The starting design is an 89-residue minibinder that rests two helices against an SRPBCC family protein from an uncultured Litoreibacter species.

Target sequence: MSTTQATVTVARHHDKLVAILTQPVNAPKPTIWQVMTDHPGYADVADNLSKVEVLSGEGLGMQRRCAGPKGESWGETCDHFVEGQSFGFRVHTDAPDYPYPFAAIHGEWRIVDLDDGAGFEIEIHITPKGSWFSKLMIRLVAVPKFKSVLLTLGQGWAARMEQDTAS

Starting binder sequence: MTLEERHRRDREEYQRLLSRIWDAFVRVTRAELEKLRKEAAGGDKAAAEELRIMLIWLELMKDIIRPVYGPDQPEIGEALVRDLDELIQ

Backbone model:
Amino acid sequence: MSTTQATVTVARHHDKLVAILTQPVNAPKPTIWQVMTDHPGYADVADNLSKVEVLSGEGLGMQRRCAGPKGESWGETCDHFVEGQSFGFRVHTDAPDYPYPFAAIHGEWRIVDLDDGAGFEIEIHITPKGSWFSKLMIRLVAVPKFKSVLLTLGQGWAARMEQDTAS
Amino acid sequence: MTLEERHRRDREEYQRLLSRIWDAFVRVTRAELEKLRKEAAGGDKAAAEELRIMLIWLELMKDIIRPVYGPDQPEIGEALVRDLDELIQ
């Protein structure tokens, strides 16, 4: 069971938010990679998701569909992939069925070396839509939600990675 | 005045401040929605898009409010959600 602490920072950078989770993990990098690339298993540890389904492909160009607990769903495309190191997804915020008010969302997942071993980082870039009201809602609603979701995801993945290592 | 009486008074003052802030938020948001609804009805496509975005944010705000108040103060949470539902209509 992981006793390491995650850190989450959320900062403004020009007209977007950048959220970064850094999670130390007591597990070998191949185990970290195997768990992070188990896309359907992502829904088991993320509290904003009820399902992740791989629609087509693997690695670069892979399509997946994510669903939230209220039945909302959206597509994502893998636009960066380095085996054993990192991958990125572009969220289809431009699709007509996208349920949230963001102009762009991109996430990158990567394995990192930390002071006391291995870990992973999740970096999410969010470009909001709209006016002053949206900027207010970003601070009141979106920032605390992204922090909570990332911390929960970090803990769940770290626990699973460490459990798999101990077996 | 006892320590418990002071703590109760402080909590009551905090709740009154939150209520005033909430009422101001509702009032400002209602005025903005009314403005955007008029502009959208007049064919302003940017106003229509901004209206749509504001309504999505108000829907999302209900998800933040329910966990904060639901277990301990469900009547407060329900009242705040009713205010948001009225704005959304």
């Amino acid at each position: 069971m992981s006793t390491t602490q995650a850190t989450v920072t959320v900062a403004r950078h020009h007209d977007k938010l950048v959220a970064i989770l850094t999670q130390p993990v007591n597990a070998p990098k191949p185990t970290i990679w195997q768990v992070m690339t188990d896309h359907p298993g992502y829904a088991d540890v993320a509290d904003n998701l009820s399902k992740v389904e791989v629609l087509s492909g693997e690695g670069l160009g892979m399509q997946r569909r994510c669903a939230g607990p209220k039945g909302e769903s959206w597509g994502e495309t893998c636009d960066h992939f380095v085996e054993g190191q990192s991958f990125g997804f572009r969220v289809h915020t431009d699709a007509p069925d996208y349920p949230y008010p963001f102009a762009a969302i991109h996430g990158e997942w990567r394995i990192v070396d930390l002071d006391d071993g291995a870990g992973f980082e999740i970096e999410i870039h969010i470009t909001p839509k709209g006016s002053w009201f949206s900027k207010l809602m970003i601070r009141l609603v979106a920032v605390p939600k992204f922090k909570s979701v990332l911390l929960t995801l970090g803990q769940g993945w770290a626990a699973r990675m460490e459990q798999d290592t101990a077996s | 005045m006892t320590l418990e009486e002071r703590h109760r008074r402080d909590r009551e003052e905090y709740q009154r401040l939150l209520s005033r802030i909430w009422d101001a938020f509702v009032r400002v948001t209602r005025a903005e929605l009314e403005k955007l609804r008029k502009e959208a009805a007049g064919g302003d496509k940017a106003a229509a898009e901004e209206l749509r975005i504001m309504l999505i944010w108000l829907e999302l705000m209900k998800d933040i409010i329910r966990p904060v108040y639901g277990p301990d103060q469900p009547e407060i949470g329900e009242a705040l959600v009713r205010d948001l539902d009225e704005l959304i209509q």

Every structure and every verdict on binding here comes from computation, with no experimental measurement behind it.

The binder's second helix supplies most of the interface. Its W57 sits between the target's loop residues P101 and F102 and a largely nonpolar helical stretch from F133 to A142. From the binder's first helix, F25, T29 and E32 reach the patch formed by target W132, F133 and M137. Each mutant is made from, and compared with, the parent sequence, meaning the best binder so far.

## Position 25

What happens if we change F to Y at position 25?

Prediction: The mutant ranks far lower and is dropped. Binder F25 lies against target F133 and M137, whereas the tyrosine version cannot be placed reliably on the target. The only addition is a hydroxyl group, which may be costly to bury among nonpolar side chains.

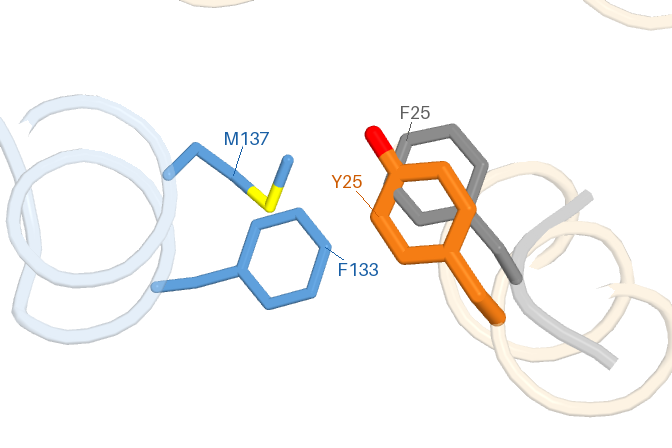
F to Y at position 25 beside target F133 and M137, with the old side chain gray, the new one orange and target residues blue. Only one of the repeated predictions is pictured each time, with dashes for its possible hydrogen bonds; only those that persist from model to model count as bonds in the text.

## Positions 49, 50 and 58

How do E to D at position 49, E to T at position 50 and L to M at position 58 fare together?

Prediction: The set is computed to be strongly unfavorable, so the parent sequence stays. There, binder E49 grazes target K129, E50 hydrogen-bonds to target S131, and L58 leans on target F133. The mutant has no dependable bound arrangement, and we cannot tell which change is responsible.

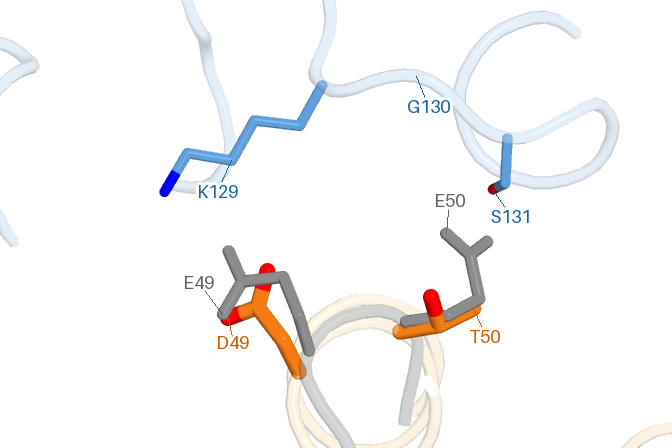
E to T at position 50 and E to D at position 49, near target K129, G130 and S131.

## Position 63

What follows from D to L at position 63?

Prediction: The predicted effect is negative, and D63 is retained. The binder's aspartate forms a salt bridge with target K70, while leucine only brushes that lysine. Losing the pair of opposite charges is the likely cost.

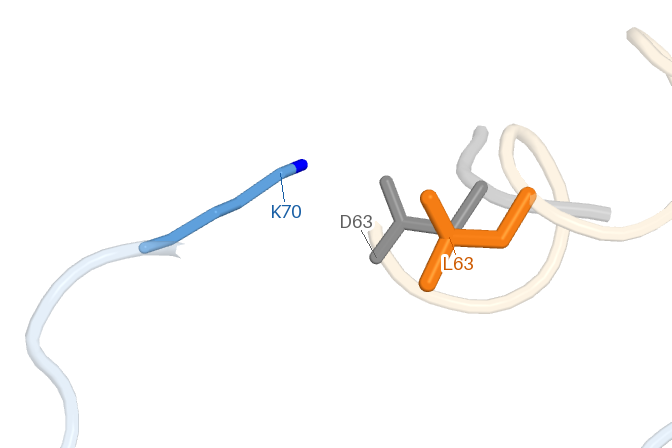
D to L at position 63, beside target K70.

## Position 59

And a charge reversal, E to R at position 59?

Prediction: The ranking is essentially unchanged, and the change is not kept. Neither side chain holds a lasting contact with the target, which probably explains why the sign of the charge matters so little.

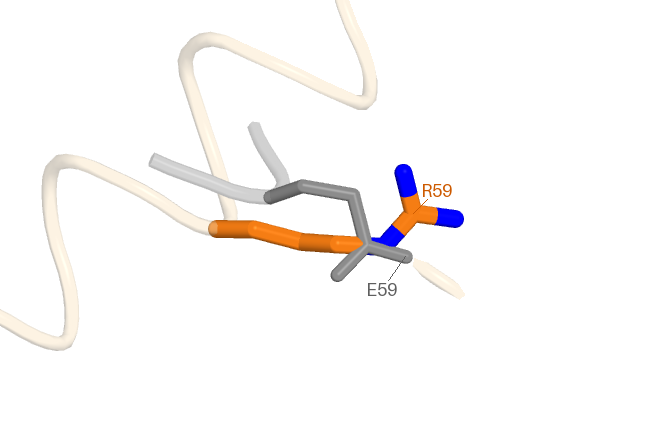
E to R at position 59, with no target residue close enough to draw.

## Position 60

Where does L to V at position 60 leave the design?

Prediction: It ranks lower, so leucine stays. Binder L60 rests on target Y100 and P101, but the shorter valine meets target V141 instead. Binder I53 also loses target K129, and binder L58 loses target F133. Leucine's reach to the loop may help seat the whole helix.

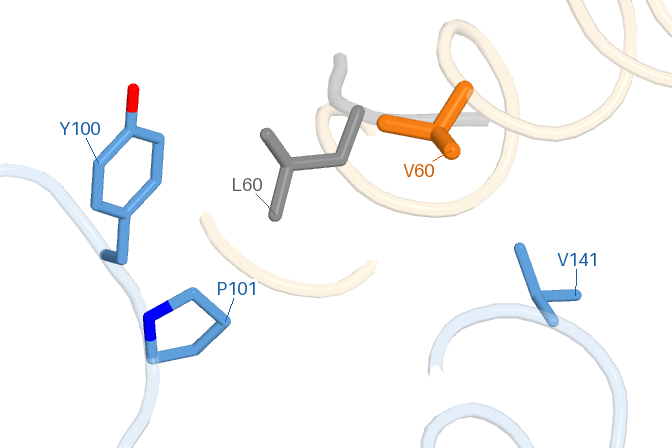
L to V at position 60, with target Y100, P101 and V141.

## Positions 50, 57 and 63

What should we expect from E to L at position 50, W to E at position 57 and D to W at position 63?

Prediction: This mutant ranks far below the parent sequence and is discarded. No trustworthy placement emerges. The changes remove the side chains that hydrogen-bond to target S131 and S134 and pair with target K70. Putting a charge in the tryptophan's nonpolar seat is plausibly the greatest cost, though this mutant does not isolate it.

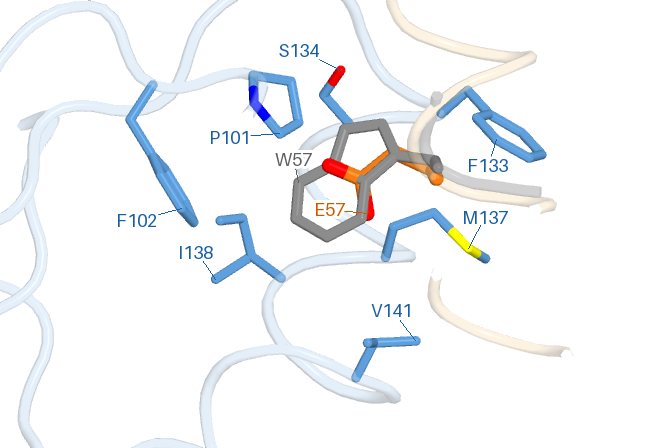
W to E at position 57, laid onto the parent's pose, among target P101, F102, F133, S134, M137, I138 and V141.

## Positions 50, 53 and 56

What about E to Y at position 50, I to S at position 53 and I to Y at position 56?

Prediction: The combination is computed to be unfavorable and is not adopted. Binder Y50 touches target S131 and F133 without the old hydrogen bond, position 53 trades target K129 for P101, and Y56 extends from target P101 to Y100 and F102.

Elsewhere, binder L60 and I64 gain target V141 and P144, respectively, and binder D63 pairs with target K145. However, binder T29 leaves target F133, and binder W57 loses its hydrogen bond to target S134. The losses may outweigh the gains.

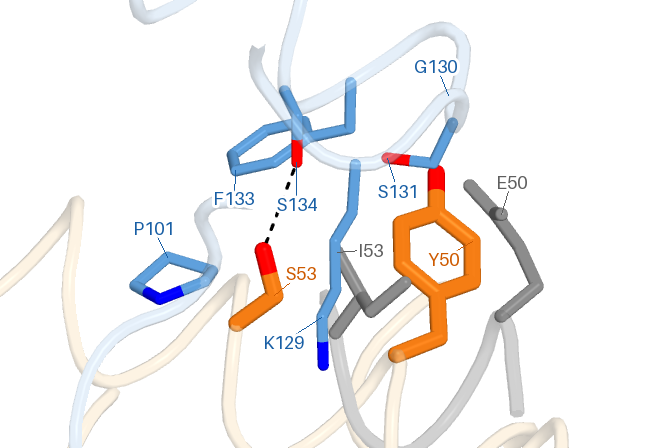
E to Y at position 50 and I to S at position 53, near target P101, K129, S131 and F133.

## Position 56

How does I to R at position 56 compare?

Prediction: It ranks lower, and isoleucine remains. Arginine keeps the contact with target P101 and adds a hydrogen bond to the backbone of target P99, so the contacts alone do not explain the decline.

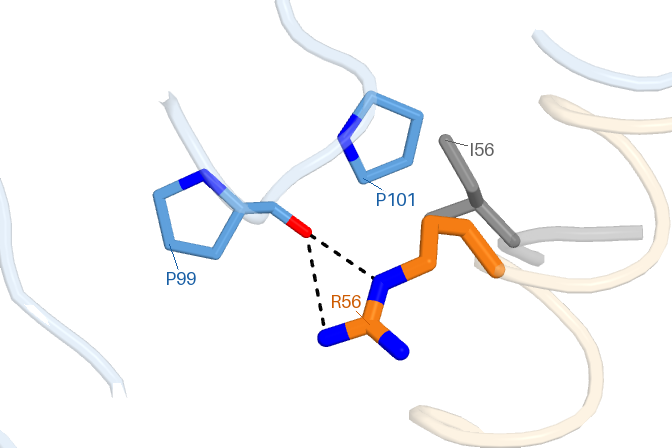
I to R at position 56, beside target P99 and P101.

## Positions 25, 32 and 60

What comes of F to L at position 25, E to Q at position 32 and L to F at position 60?

Prediction: The predicted effect is strongly negative, and none is kept. Binder L25 holds target M137 but loses F133, Q32 stays on target W132, and F60 adds target F102 to Y100 and P101. Binder W57 gains a hydrogen bond to the backbone of target K129 while leaving target V141 and A142. This suggests a less well seated tryptophan, though no single change can be blamed.

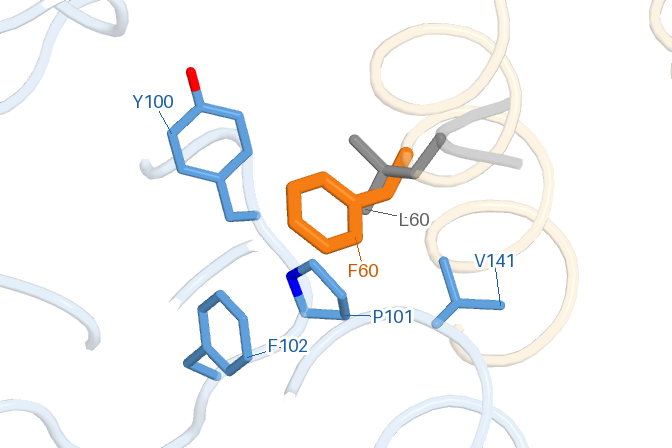
L to F at position 60, with target Y100, P101, F102 and V141.

## Positions 25, 60 and 63

Where do F to H at position 25, L to V at position 60 and D to L at position 63 lead?

Prediction: The mutant ranks much lower and is set aside. Binder H25 meets target M137 and L140 but not F133, V60 swaps the target loop for V141, and L63 touches target K70 without a salt bridge. The binder shifts, taking its E32 off target W132 and costing its W57 both target F133 and the hydrogen bond to target S134. The changes at 60 and 63 are each unfavorable alone, so histidine need not be the whole cause.

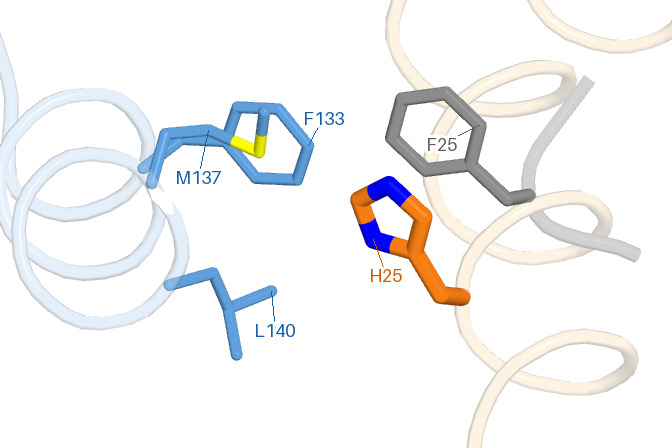
F to H at position 25, near target F133, M137 and L140.

## Position 61

What does M to F at position 61 do?

Prediction: The mutant ranks higher and becomes the parent sequence. Binder F61 keeps methionine's contacts with target M137 and V141 and also reaches target L140, although binder L60 lets go of target P101. A broad, rigid ring probably covers this nonpolar helix face more fully than a flexible chain.

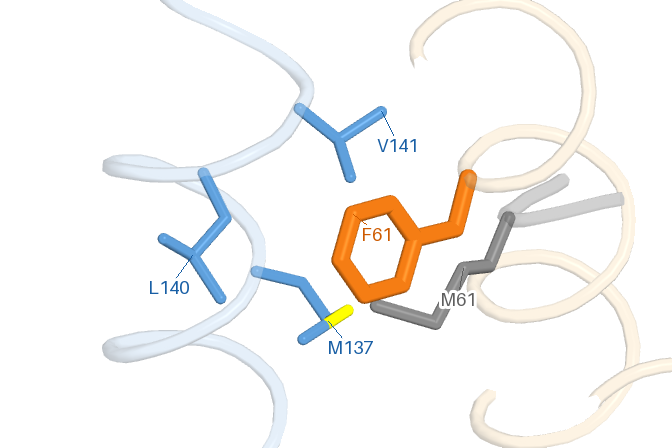
M to F at position 61, against target M137, L140 and V141.

## Position 6

With F61 in place, what is the effect of R to Q at position 6?

Prediction: The predicted effect is neutral, and the parent sequence stands. Neither residue at this first-helix position engages the target consistently.

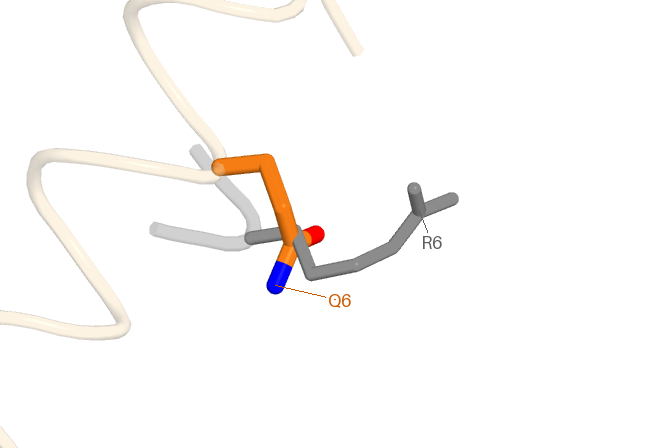
R to Q at position 6, with no target residue within drawing range.

## Positions 52, 67 and 70

How does the design respond to R to A at position 52, P to E at position 67 and G to F at position 70?

Prediction: The set is computed to be favorable, and all three join F61 in the parent sequence. Alanine removes a positive charge near target K129. Binder E67 forms a salt bridge with target K145, where proline had no lasting partner, and binder Y69 gains a hydrogen bond to the backbone of target L140. Position 70, in a binder loop, makes no stable contact before or after. Better charge matching is a reasonable inference, but the credit belongs to the group.

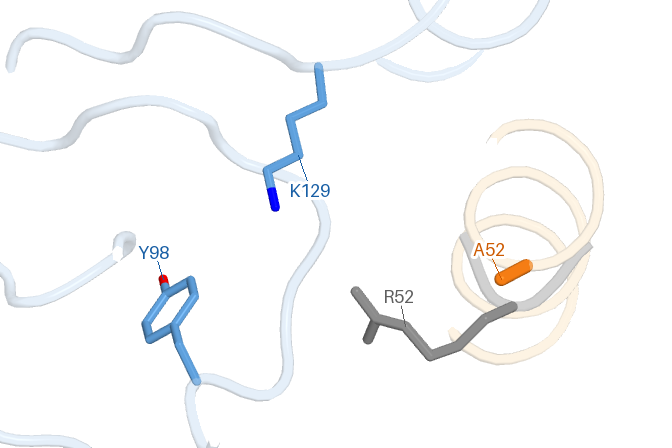
R to A at position 52, near target Y98 and K129.

## Position 28

What if we now change V to L at position 28?

Prediction: The mutant ranks about level and is not carried forward. Binder V28 touches target W132 in the parent sequence, while leucine does not hold that contact, suggesting it contributes little.

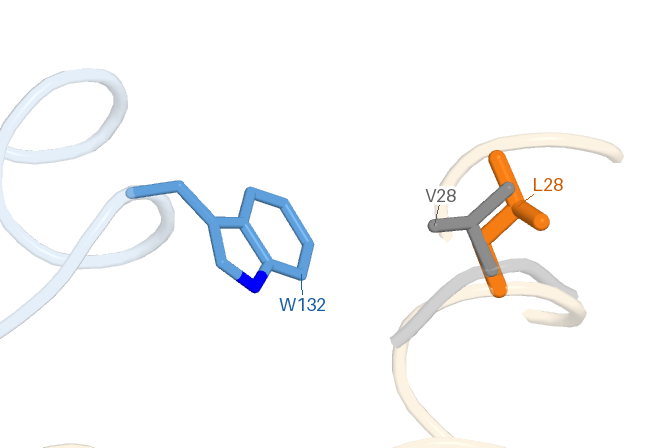
V to L at position 28, beside target W132.

## Position 32

How does E to Y at position 32 fare?

Prediction: The predicted effect is negative, so glutamate stays. Both side chains lie against target W132, and the contacts leave the difference unexplained. Placing one aromatic ring beside another does not guarantee a gain.

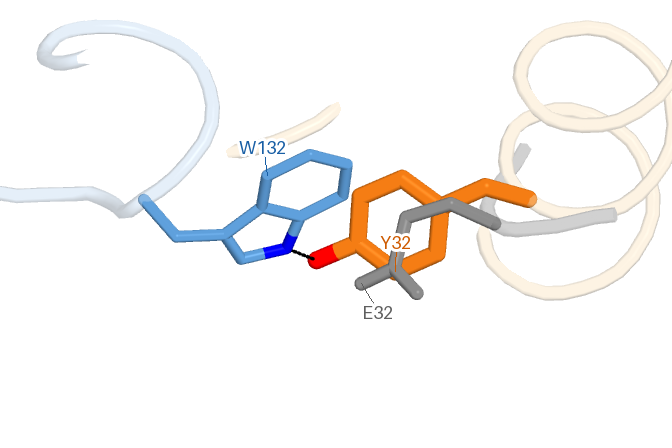
E to Y at position 32, beside target W132.

## Positions 6, 14 and 32

What about R to Q at position 6, Y to L at position 14 and E to H at position 32?

Prediction: The ranking hardly moves, and the parent sequence is retained. Positions 6 and 14 have no persistent target partner in either version. Binder H32 keeps target W132, while binder E50 loses its hydrogen bond to target S131 at no evident net cost.

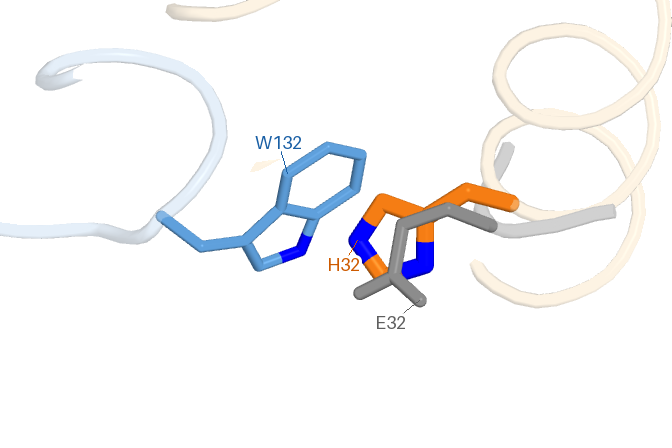
E to H at position 32, beside target W132.

## Position 57

What happens with W to F at position 57?

Prediction: The change is computed to be highly unfavorable and is rejected. Phenylalanine keeps target M137, I138 and V141, but gives up target P101, F102, F133, A142 and the hydrogen-bond partner S134. Binder F25 and L58 also leave target F133, and binder Y69 loses its hydrogen bond. New contacts from binder E32 to target F133 and binder E50 to target S131 apparently cannot compensate. Tryptophan's larger ring system and NH group seem necessary to span the site.

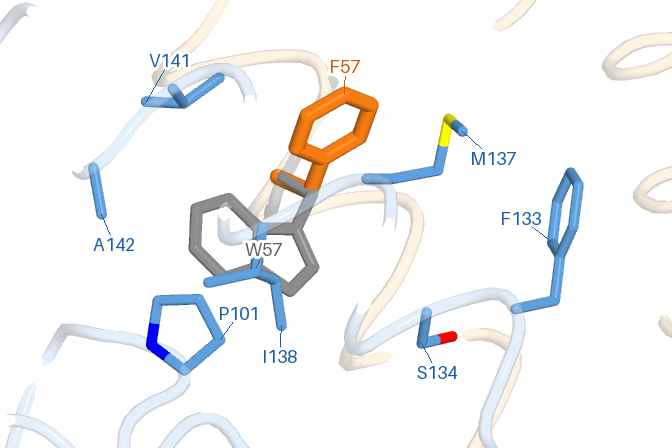
W to F at position 57, among target P101, F133, S134, M137, I138, V141 and A142.

## Position 10

What does D to L at position 10 bring?

Prediction: The mutant ranks about the same and is not kept. Neither side chain at this first-helix site stays in touch with the target, consistent with a neutral result.

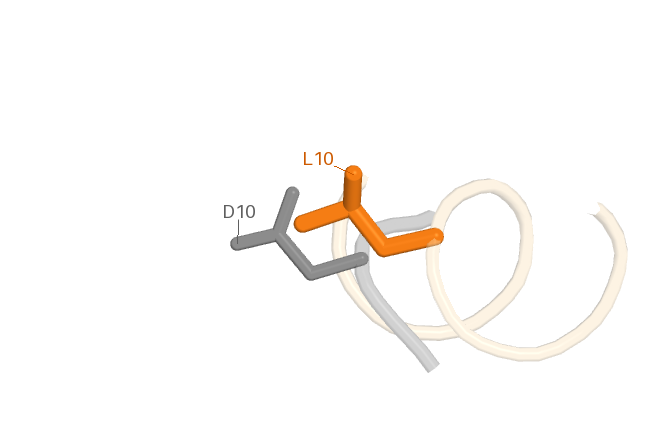
D to L at position 10, with no target residue near enough to show.

## What the target wants

The best design overall ranks far higher than the start, and its interface is predicted with confidence. It carries R to A at position 52, M to F at position 61, P to E at position 67 and G to F at position 70.

Final binder sequence: MTLEERHRRDREEYQRLLSRIWDAFVRVTRAELEKLRKEAAGGDKAAAEELAIMLIWLELFKDIIREVYFPDQPEIGEALVRDLDELIQ

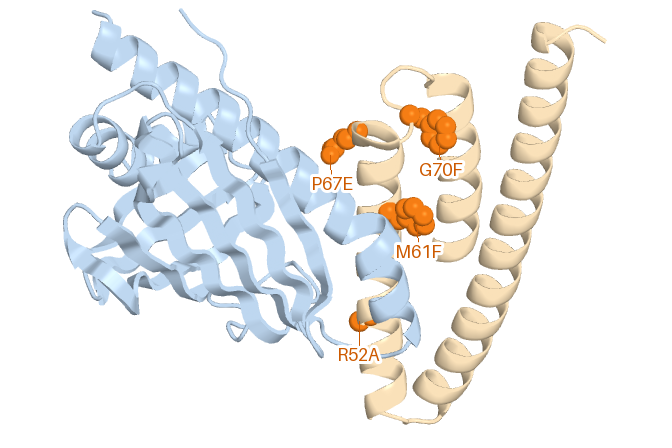
The final complex, with the target pale blue, the binder pale orange and side chains that differ from the start as orange spheres.

The predictions favor an aromatic core against the target's nonpolar helical surface. Binder W57 spans loop and helix and hydrogen-bonds to target S134. Binder F25 covers target F133, L136 and M137, while binder F61 covers target M137, L140 and V141. Beside them, the aliphatic binder residues I56 and L60 suit target P101 and Y100.

Around that core, the predictions favor acidic partners for the target's lysines: binder D63 for target K70 and, on the evidence of a combined mutant, binder E67 for target K145, with no positive charge at position 52 facing target K129. Binder positions 6, 10, 28 and 59 tolerate the changes tried.

For predicted binding, the things to avoid are a smaller or charged residue at 57, a polar ring at 25, a shorter side chain at 60, arginine at 56, tyrosine at 32 and loss of the acid at 63.